Shaping a minibinder against a RidA family protein

The starting design is a helical, 72-residue minibinder that lies mainly against the loops of its target, a RidA family protein from a Gammaproteobacteria bacterium.

Target: MSGIFMLKGRGASRLLAAVALAVTAGPASGDPPASPERSYIEHRSPPGNPALPFNDAVRSGDMLYVAGHLGIDPKTGSVPSDPEAEARLLMGAVQRTLERAGFTMDDFVSVTVYCTDLGLYDTFNKIYAGYFHGPHPARAFIGVGELLRGARFEVQGVAQKTARH

Starting design: NELEEKFAKYLSKEQFSDMEEYVLEMIEEGEDEDDVEYIINEFIYVANGGDYDAILAEDVEEAYEYFKKLQQ

The two are predicted to dock like this:
């Protein structure tokens, strides 16, 4: 695009301000740093639904804030009876949310796992560990009374984009 | 088409067309099968007043396979 923007004079040759204009044009003061750009990984839903009051993730600059995800069987809309199947669905959903944002699982810096039965700790870890190939993120694993949809696990976290993807 | 006729128990012609357009875009973008099937399920769920028990899992899977073939 030819980007030369010129003020088109209308032939008014009253350039009286020549003196005051040129001398006092001191250096422009620096603008404040722009706020980090934000983008949103929307929770996909059919058109015409009321928007849910959350996104699957929010990116602010190099940081990605990942909403709580559940391990829902997409064919049934239900949590699987097998906890390992639930954990795989959950971690797969989290991974795909990161990928839509241009991140990888190894970009996680902090993860929180909510679980309705702490006896499932080793079961969950077995599946969870397979989703990371570099250092693991910081993590809390927290017992809760119940989760939506009768889920056993919910995961949320924060990721930071690395220079290499 | 054959899928549309099968889905007439779930969706109007317009709703099916909306779902088809949305799903084909997701597949073209390389979205994973689980995410696509989730959306198919949600189209039916919303159209039918929010009853997951009325949705046959095999129909959701069949719809995904049909749309996947259209992109090949």
């Amino acid at each position: 695009m030819s980007g030369i923007f010129m003020l088109k004079g209308r032939g008014a040759s009253r350039l009286l301000a020549a003196v005051a204009l040129a001398v006092t044009a001191g250096p422009a003061s620096g603008d404040p740093p722009a706020s980090p750009e934000r983008s949103y990984i929307e929770h996909r839903s059919p058109p015409g639904n009321p928007a849910l009051p959350f996104n699957d993730a929010v990116r602010s600059g190099d940081m990605l804030y990942v909403a709580g995800h559940l391990g829902i069987d997409p064919k049934t809309g239900s949590v699987p009876s097998d906890p390992e199947a639930e954990a795989r669905l959950l971690m797969g959903a989290v991974q795909r949310t990161l990928e839509r944002a241009g991140f990888t699982m190894d970009d996680f810096v902090s993860v929180t796992v909510y679980c309705t039965d702490l006896g499932l700790y080793d079961t969950f870890n077995k599946i969870y560990a397979g989703y990371f190939h570099g250092p693991h993120p910081a993590r809390a694993f927290i017992g809760v009374g119940e989760l939506l949809r009768g889920a056993r696990f919910e995961v949320q976290g924060v990721a930071q984009k690395t220079a290499r993807h | 088409n054959e899928l549309e006729e099968k889905f007439a128990k779930y969706l109007s012609k317009e709703q099916f067309s909306d779902m088809e357009e949305y799903v084909l875009e997701m597949i073209e973008e390389g979205e994973d099968e689980d995410d696509v099937e989730y959306i198919i399920n949600e189209f039916i769920y919303v159209a039918n007043g929010g009853d997951y028990d009325a949705i046959l899992a095999e129909d959701v899977e069949e719809a995904y396979e049909y749309f996947k073939k259209l992109q090949q």

The binder's third helix runs along the target's Arg44 and Lys75 loops, while its acidic side chains pair with target Arg44, Lys75 and Arg96. All structures, and all verdicts on whether binding rises, falls or holds, are computed rather than measured. Each round edits the incumbent, the best design so far.

1. Problem: How does F43L/A57E/E61Q look for binding? Solution: Very poor; predicted binding deteriorates sharply. Binder Phe43 originally rests against target Pro46 and Pro47, and binder Ala57 and Glu61 against target Lys75. Aromatic rings suit proline, so losing one may hurt, but the variant has no reliable placement to inspect.

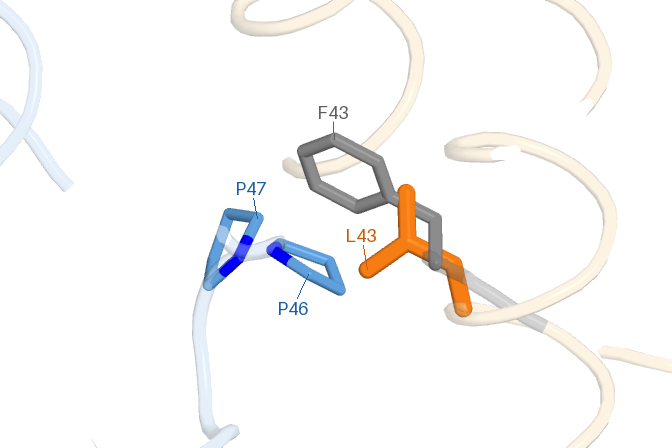
F43L beside target Pro46 and Pro47, with the old side chain gray, the new one orange and target residues blue. Dashes in these pictures mark polar contacts in a single prediction; the discussion ignores those that don't recur across predictions.

2. Problem: Relative to the incumbent, is E37L/F43Y/Y52K tighter or looser? Solution: Neither; predicted affinity is similar, and the incumbent stays. Binder Tyr43 preserves the proline contacts, while Leu37 touches target Lys75 without the old salt bridge. The binder shifts, and its Lys52 sits near the like-charged target Arg149.

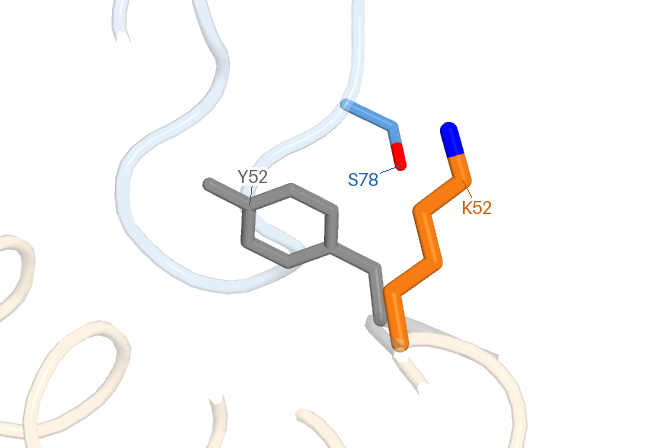
Y52K near target Ser78, with the old binder laid onto the new pose.

3. Problem: Does M26L/Y38E/N41F make the design bind better? Solution: Yes, predicted binding goes up, and this becomes the incumbent. Binder Phe41 trades asparagine's hydrogen bond to the target backbone for contact along target Lys75, Thr76 and Gly77. Binder Leu26 still meets target Arg44, and binder Glu38 keeps a hydrogen bond to target His43. The ring's broader coverage plausibly helps, though no edit is isolated.

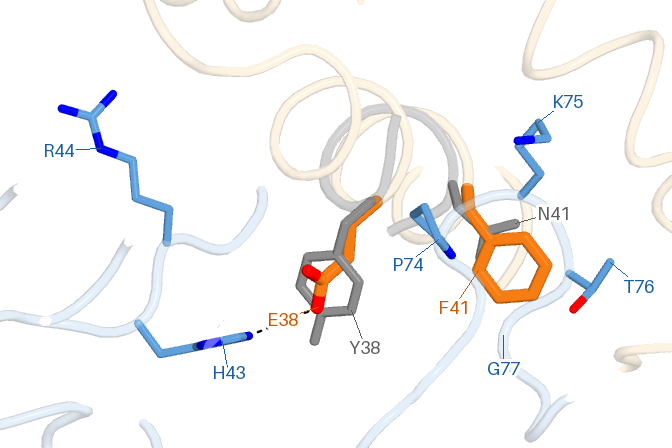
N41F and Y38E among target His43, Pro74, Lys75, Thr76 and Gly77.

4. Problem: Does binding get worse or better with I39L/F41L/A57E? Solution: Worse, by prediction. Binder Leu41 no longer reaches target Gly77, and binder Leu39 slips off target Arg44, which also loses its salt bridge to binder Glu29. The new Glu57 approaches target Asp73, where repulsion may add to the cost.

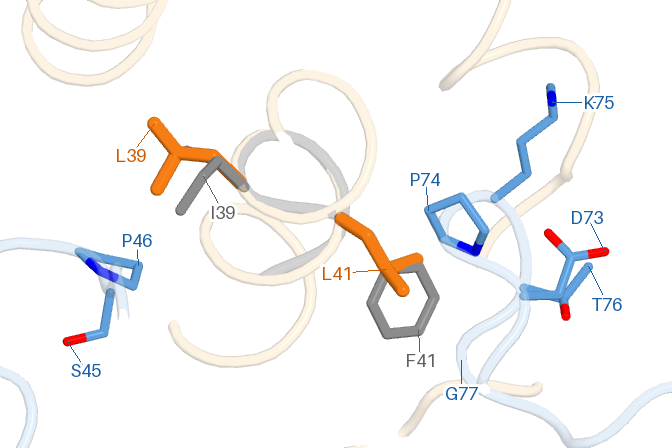
F41L and I39L near target Ser45, Pro46 and Lys75 to Gly77, with the old binder laid onto the new pose.

5. Problem: Should we expect I39Q/F41H/E42Q to leave binding intact, or change it? Solution: Expect a change for the worse. Binder Gln39 and His41 gain hydrogen bonds to the target backbone, but His41 misses target Gly77 and binder Glu38 loses its bond to target His43. New hydrogen bonds may not repay the cost of taking polar groups out of water.

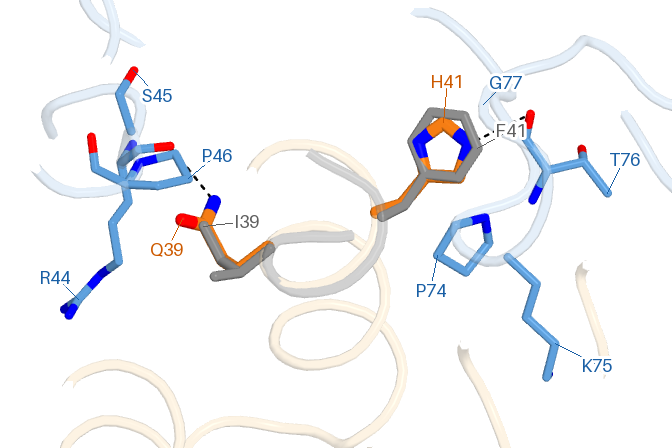
F41H and I39Q beside target Arg44 to Pro46 and Pro74 to Gly77.

6. Problem: What does D32A/E38I/F41L/V60R do to target engagement? Solution: Predicted engagement is far weaker, with no dependable bound arrangement. The edits remove the acids that meet target Arg96 and His43, take away the Phe41 ring, and put arginine where valine touches the positive target Lys75. Any of these could contribute.

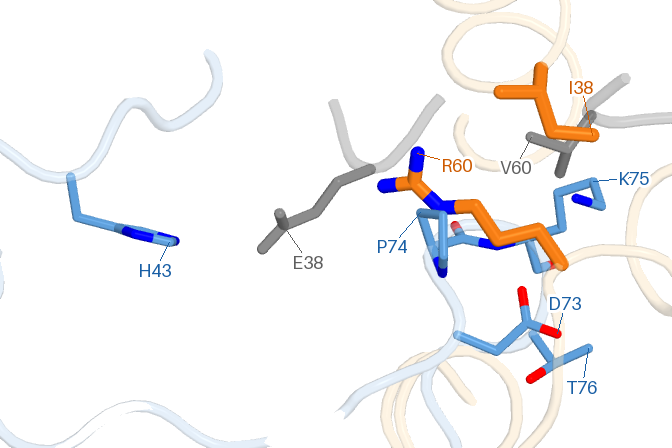
V60R and E38I near target His43, Pro74 and Lys75, with the variant laid onto the earlier pose.

7. Problem: How does E29D/D35T/E42D/F43D look for binding? Solution: Very poor; computed binding falls steeply, and where the binder sits becomes uncertain. In the incumbent, Glu29 pairs with target Arg44, Asp35 pairs with target Arg96 and Arg100, and Glu42 and Phe43 cover target Pro46. Shorter or uncharged replacements may fail to sustain these contacts.

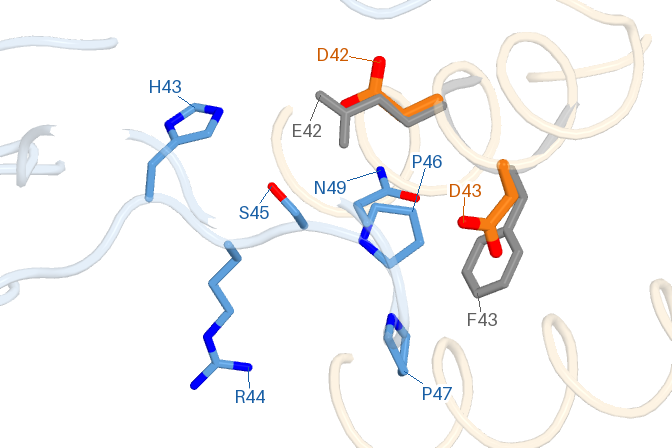
E42D and F43D near target Pro46, Pro47 and Asn49, with the variant laid onto the earlier pose.

8. Problem: Is D34E/E37L/Y45K tighter or looser than the incumbent? Solution: Tighter, as modelled, and the edits carry forward. Binder Leu37 gives up a salt bridge but lies against both Pro74 and Lys75 of the target, whose ring and long carbon chain plausibly suit leucine. Binder Glu34 touches target Arg96 without the former charge pairing, and binder Lys45 finds no lasting partner.

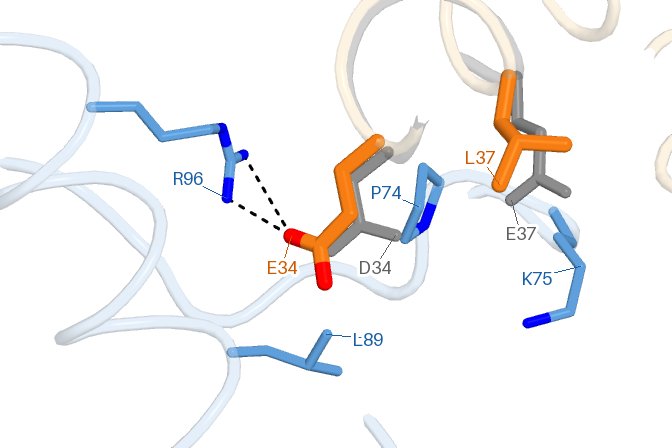
D34E and E37L with target Pro74, Lys75, Leu89 and Arg96.

9. Problem: Does D32I/L37F/F41H improve binding? Solution: No, it is predicted to bind worse. Binder Ile32 removes a like charge beside target Glu99, and binder Phe37 keeps leucine's partners. However, binder His41 lets go of target Lys75 and Gly77 while bonding to the Thr76 backbone, again suggesting that covering this loop matters.

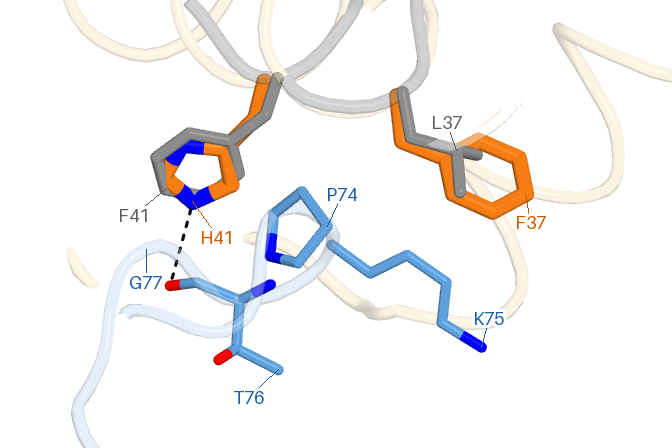
F41H and L37F against target Pro74 to Gly77.

10. Problem: Is binding worse or better with D18E/I39Q/V46G/Y52K? Solution: Better, by prediction, giving a new incumbent. Binder Glu18 reaches target Pro47, and binder Gln39 hydrogen-bonds to the target's Arg44 backbone. Where tyrosine only grazes the target, binder Lys52 bonds to its Gly77 backbone and Ser78. Binder Gly46 remains peripheral. I39Q and Y52K both appear earlier without a gain, so context seems to matter.

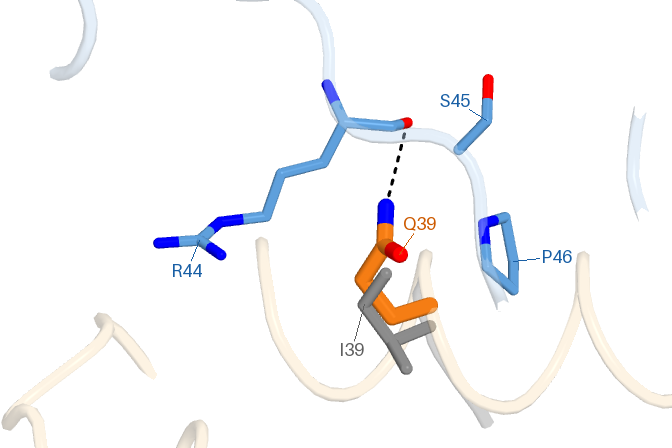
I39Q beside target Arg44, Ser45 and Pro46.

11. Problem: Should L26Y/L37W/A57Q/V60A leave binding intact, or change it? Solution: Expect a large change for the worse. Binder Leu26 normally leans on target Arg44, and the other edited residues surround target Lys75. Added bulk may crowd these sites while Ala60 offers less surface, but no trustworthy complex emerges to confirm this.

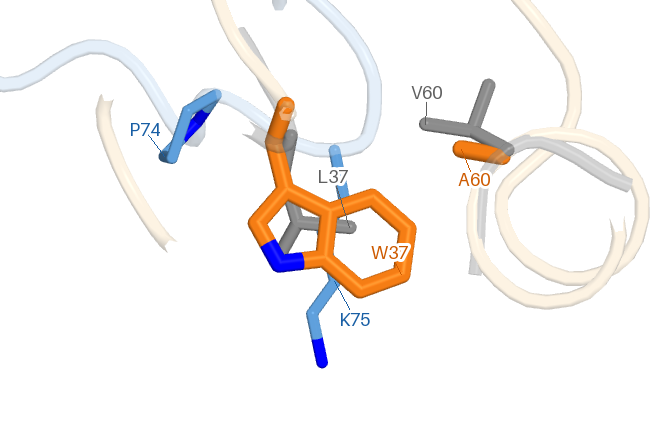
L37W and V60A around target Pro74 and Lys75.

12. Problem: What follows from L37F/F41W/K52M for engagement? Solution: Much weaker predicted engagement. Binder Met52 loses lysine's hydrogen bonds to target Gly77 and Ser78. Binder Trp41 bonds to the target's Thr76 backbone but leaves its Lys75, and binder Glu18 parts from target Pro47. These losses may share the blame, while binder Phe37 keeps the same neighbours.

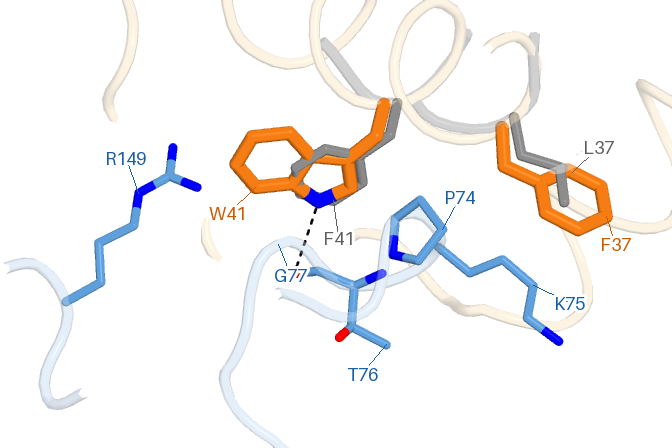
F41W and L37F with target Pro74 to Gly77 and Arg149.

13. Problem: How does D32H/L37M/A57E look? Solution: Unremarkable, with predicted binding about level and the incumbent retained. Binder Glu57 gains a salt bridge to target Lys75 but nears target Asp73. Binder His32 relieves the like charge at target Glu99, while binder Met37 loses target Pro74. Gains and costs may cancel.

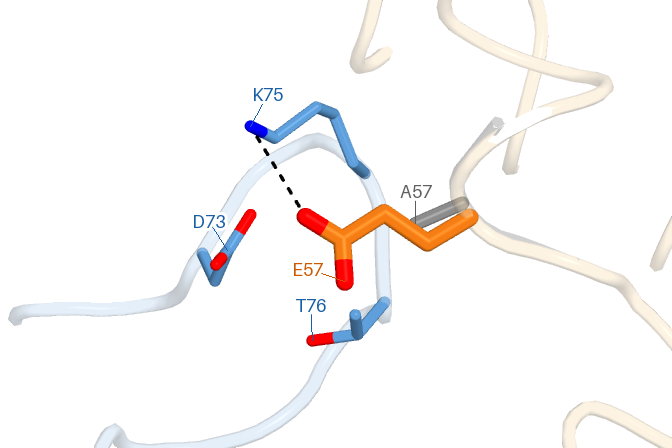
A57E beside target Asp73, Lys75 and Thr76.

14. Problem: Is D32Q/D35Q/E42F a tighter or a looser binder? Solution: Far looser, as computed. Binder Gln35 forfeits the salt bridge to target Arg96, and binder Lys52 loses its bond to target Gly77. A new hydrogen bond from binder Gln32 to target Glu99 apparently cannot compensate. Binder Phe42 retains glutamate's contacts.

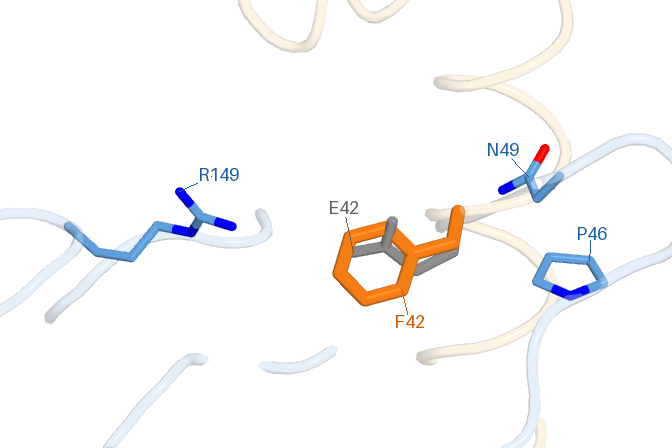
E42F near target Pro46, Asn49 and Arg149.

15. Problem: Does F7L/E42L/F43Y strengthen binding? Solution: No, predicted binding stays about the same, and the incumbent stands. Binder Tyr43 still covers target Pro46 and Pro47. Binder Leu42 keeps the hydrogen bond to target Asn49, which uses the binder's backbone and so needs no acid. Binder position 7 makes no consistent target contact either way.

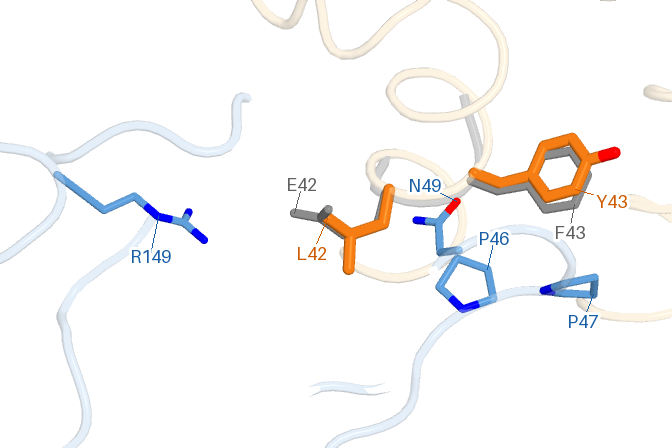
F43Y and E42L with target Pro46, Pro47, Asn49 and Arg149.

16. Problem: Does binding get worse or better with L26M/E34D/F41G? Solution: Much worse, by prediction. Binder Gly41 has no side chain to cover target Lys75 through Gly77, and binder Val60 also leaves that lysine. Binder Met26 still touches target Arg44 and binder Asp34 regains its salt bridge to target Arg96, so the missing ring is a plausible, though unisolated, cause.

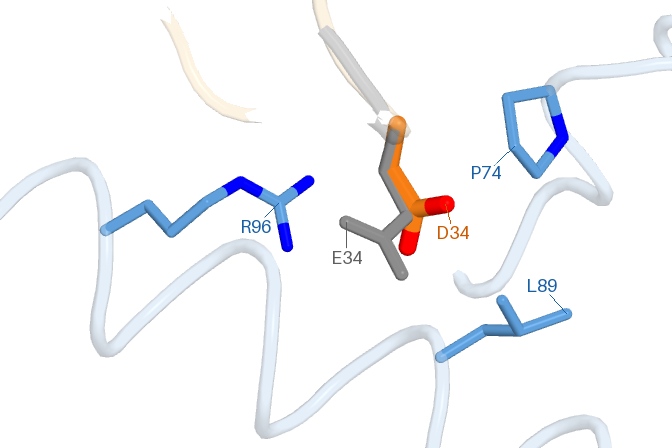
E34D near target Pro74, Leu89 and Arg96, with the old binder laid onto the new pose.

The best design comes from round 10 and is predicted to bind far better than the start, with a confidently modelled interface. It carries M26L/Y38E/N41F, D34E/E37L/Y45K and D18E/I39Q/V46G/Y52K.

Final design: NELEEKFAKYLSKEQFSEMEEYVLELIEEGEDEEDVLEQIFEFIKGANGGDKDAILAEDVEEAYEYFKKLQQ

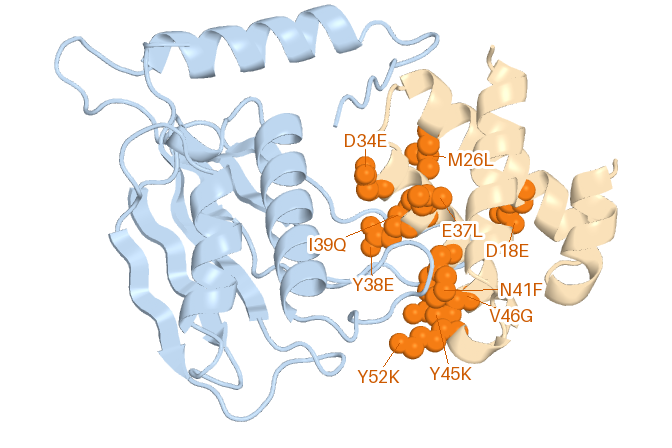
The final complex, with the target pale blue, the binder pale orange and side chains that differ from the start as orange spheres.

What does this target want? Because edits always come in groups, each preference is an inference. Along the target's Pro74 to Ser78 loop, the predictions favor phenylalanine at binder position 41, a medium nonpolar side chain such as leucine at 37, and lysine at 52 where it can form hydrogen bonds. Across target Arg44 to Pro47, they favor phenylalanine or tyrosine at binder position 43 and, in suitable company, glutamine at 39. They also favor keeping binder acids opposite the target's arginines, especially Asp35 facing Arg96.

The predictions argue against replacing binder Phe41 with anything smaller, larger or more polar among the residues tried, placing bulky aromatics at 37, removing the ring at 43, or neutralizing Asp35.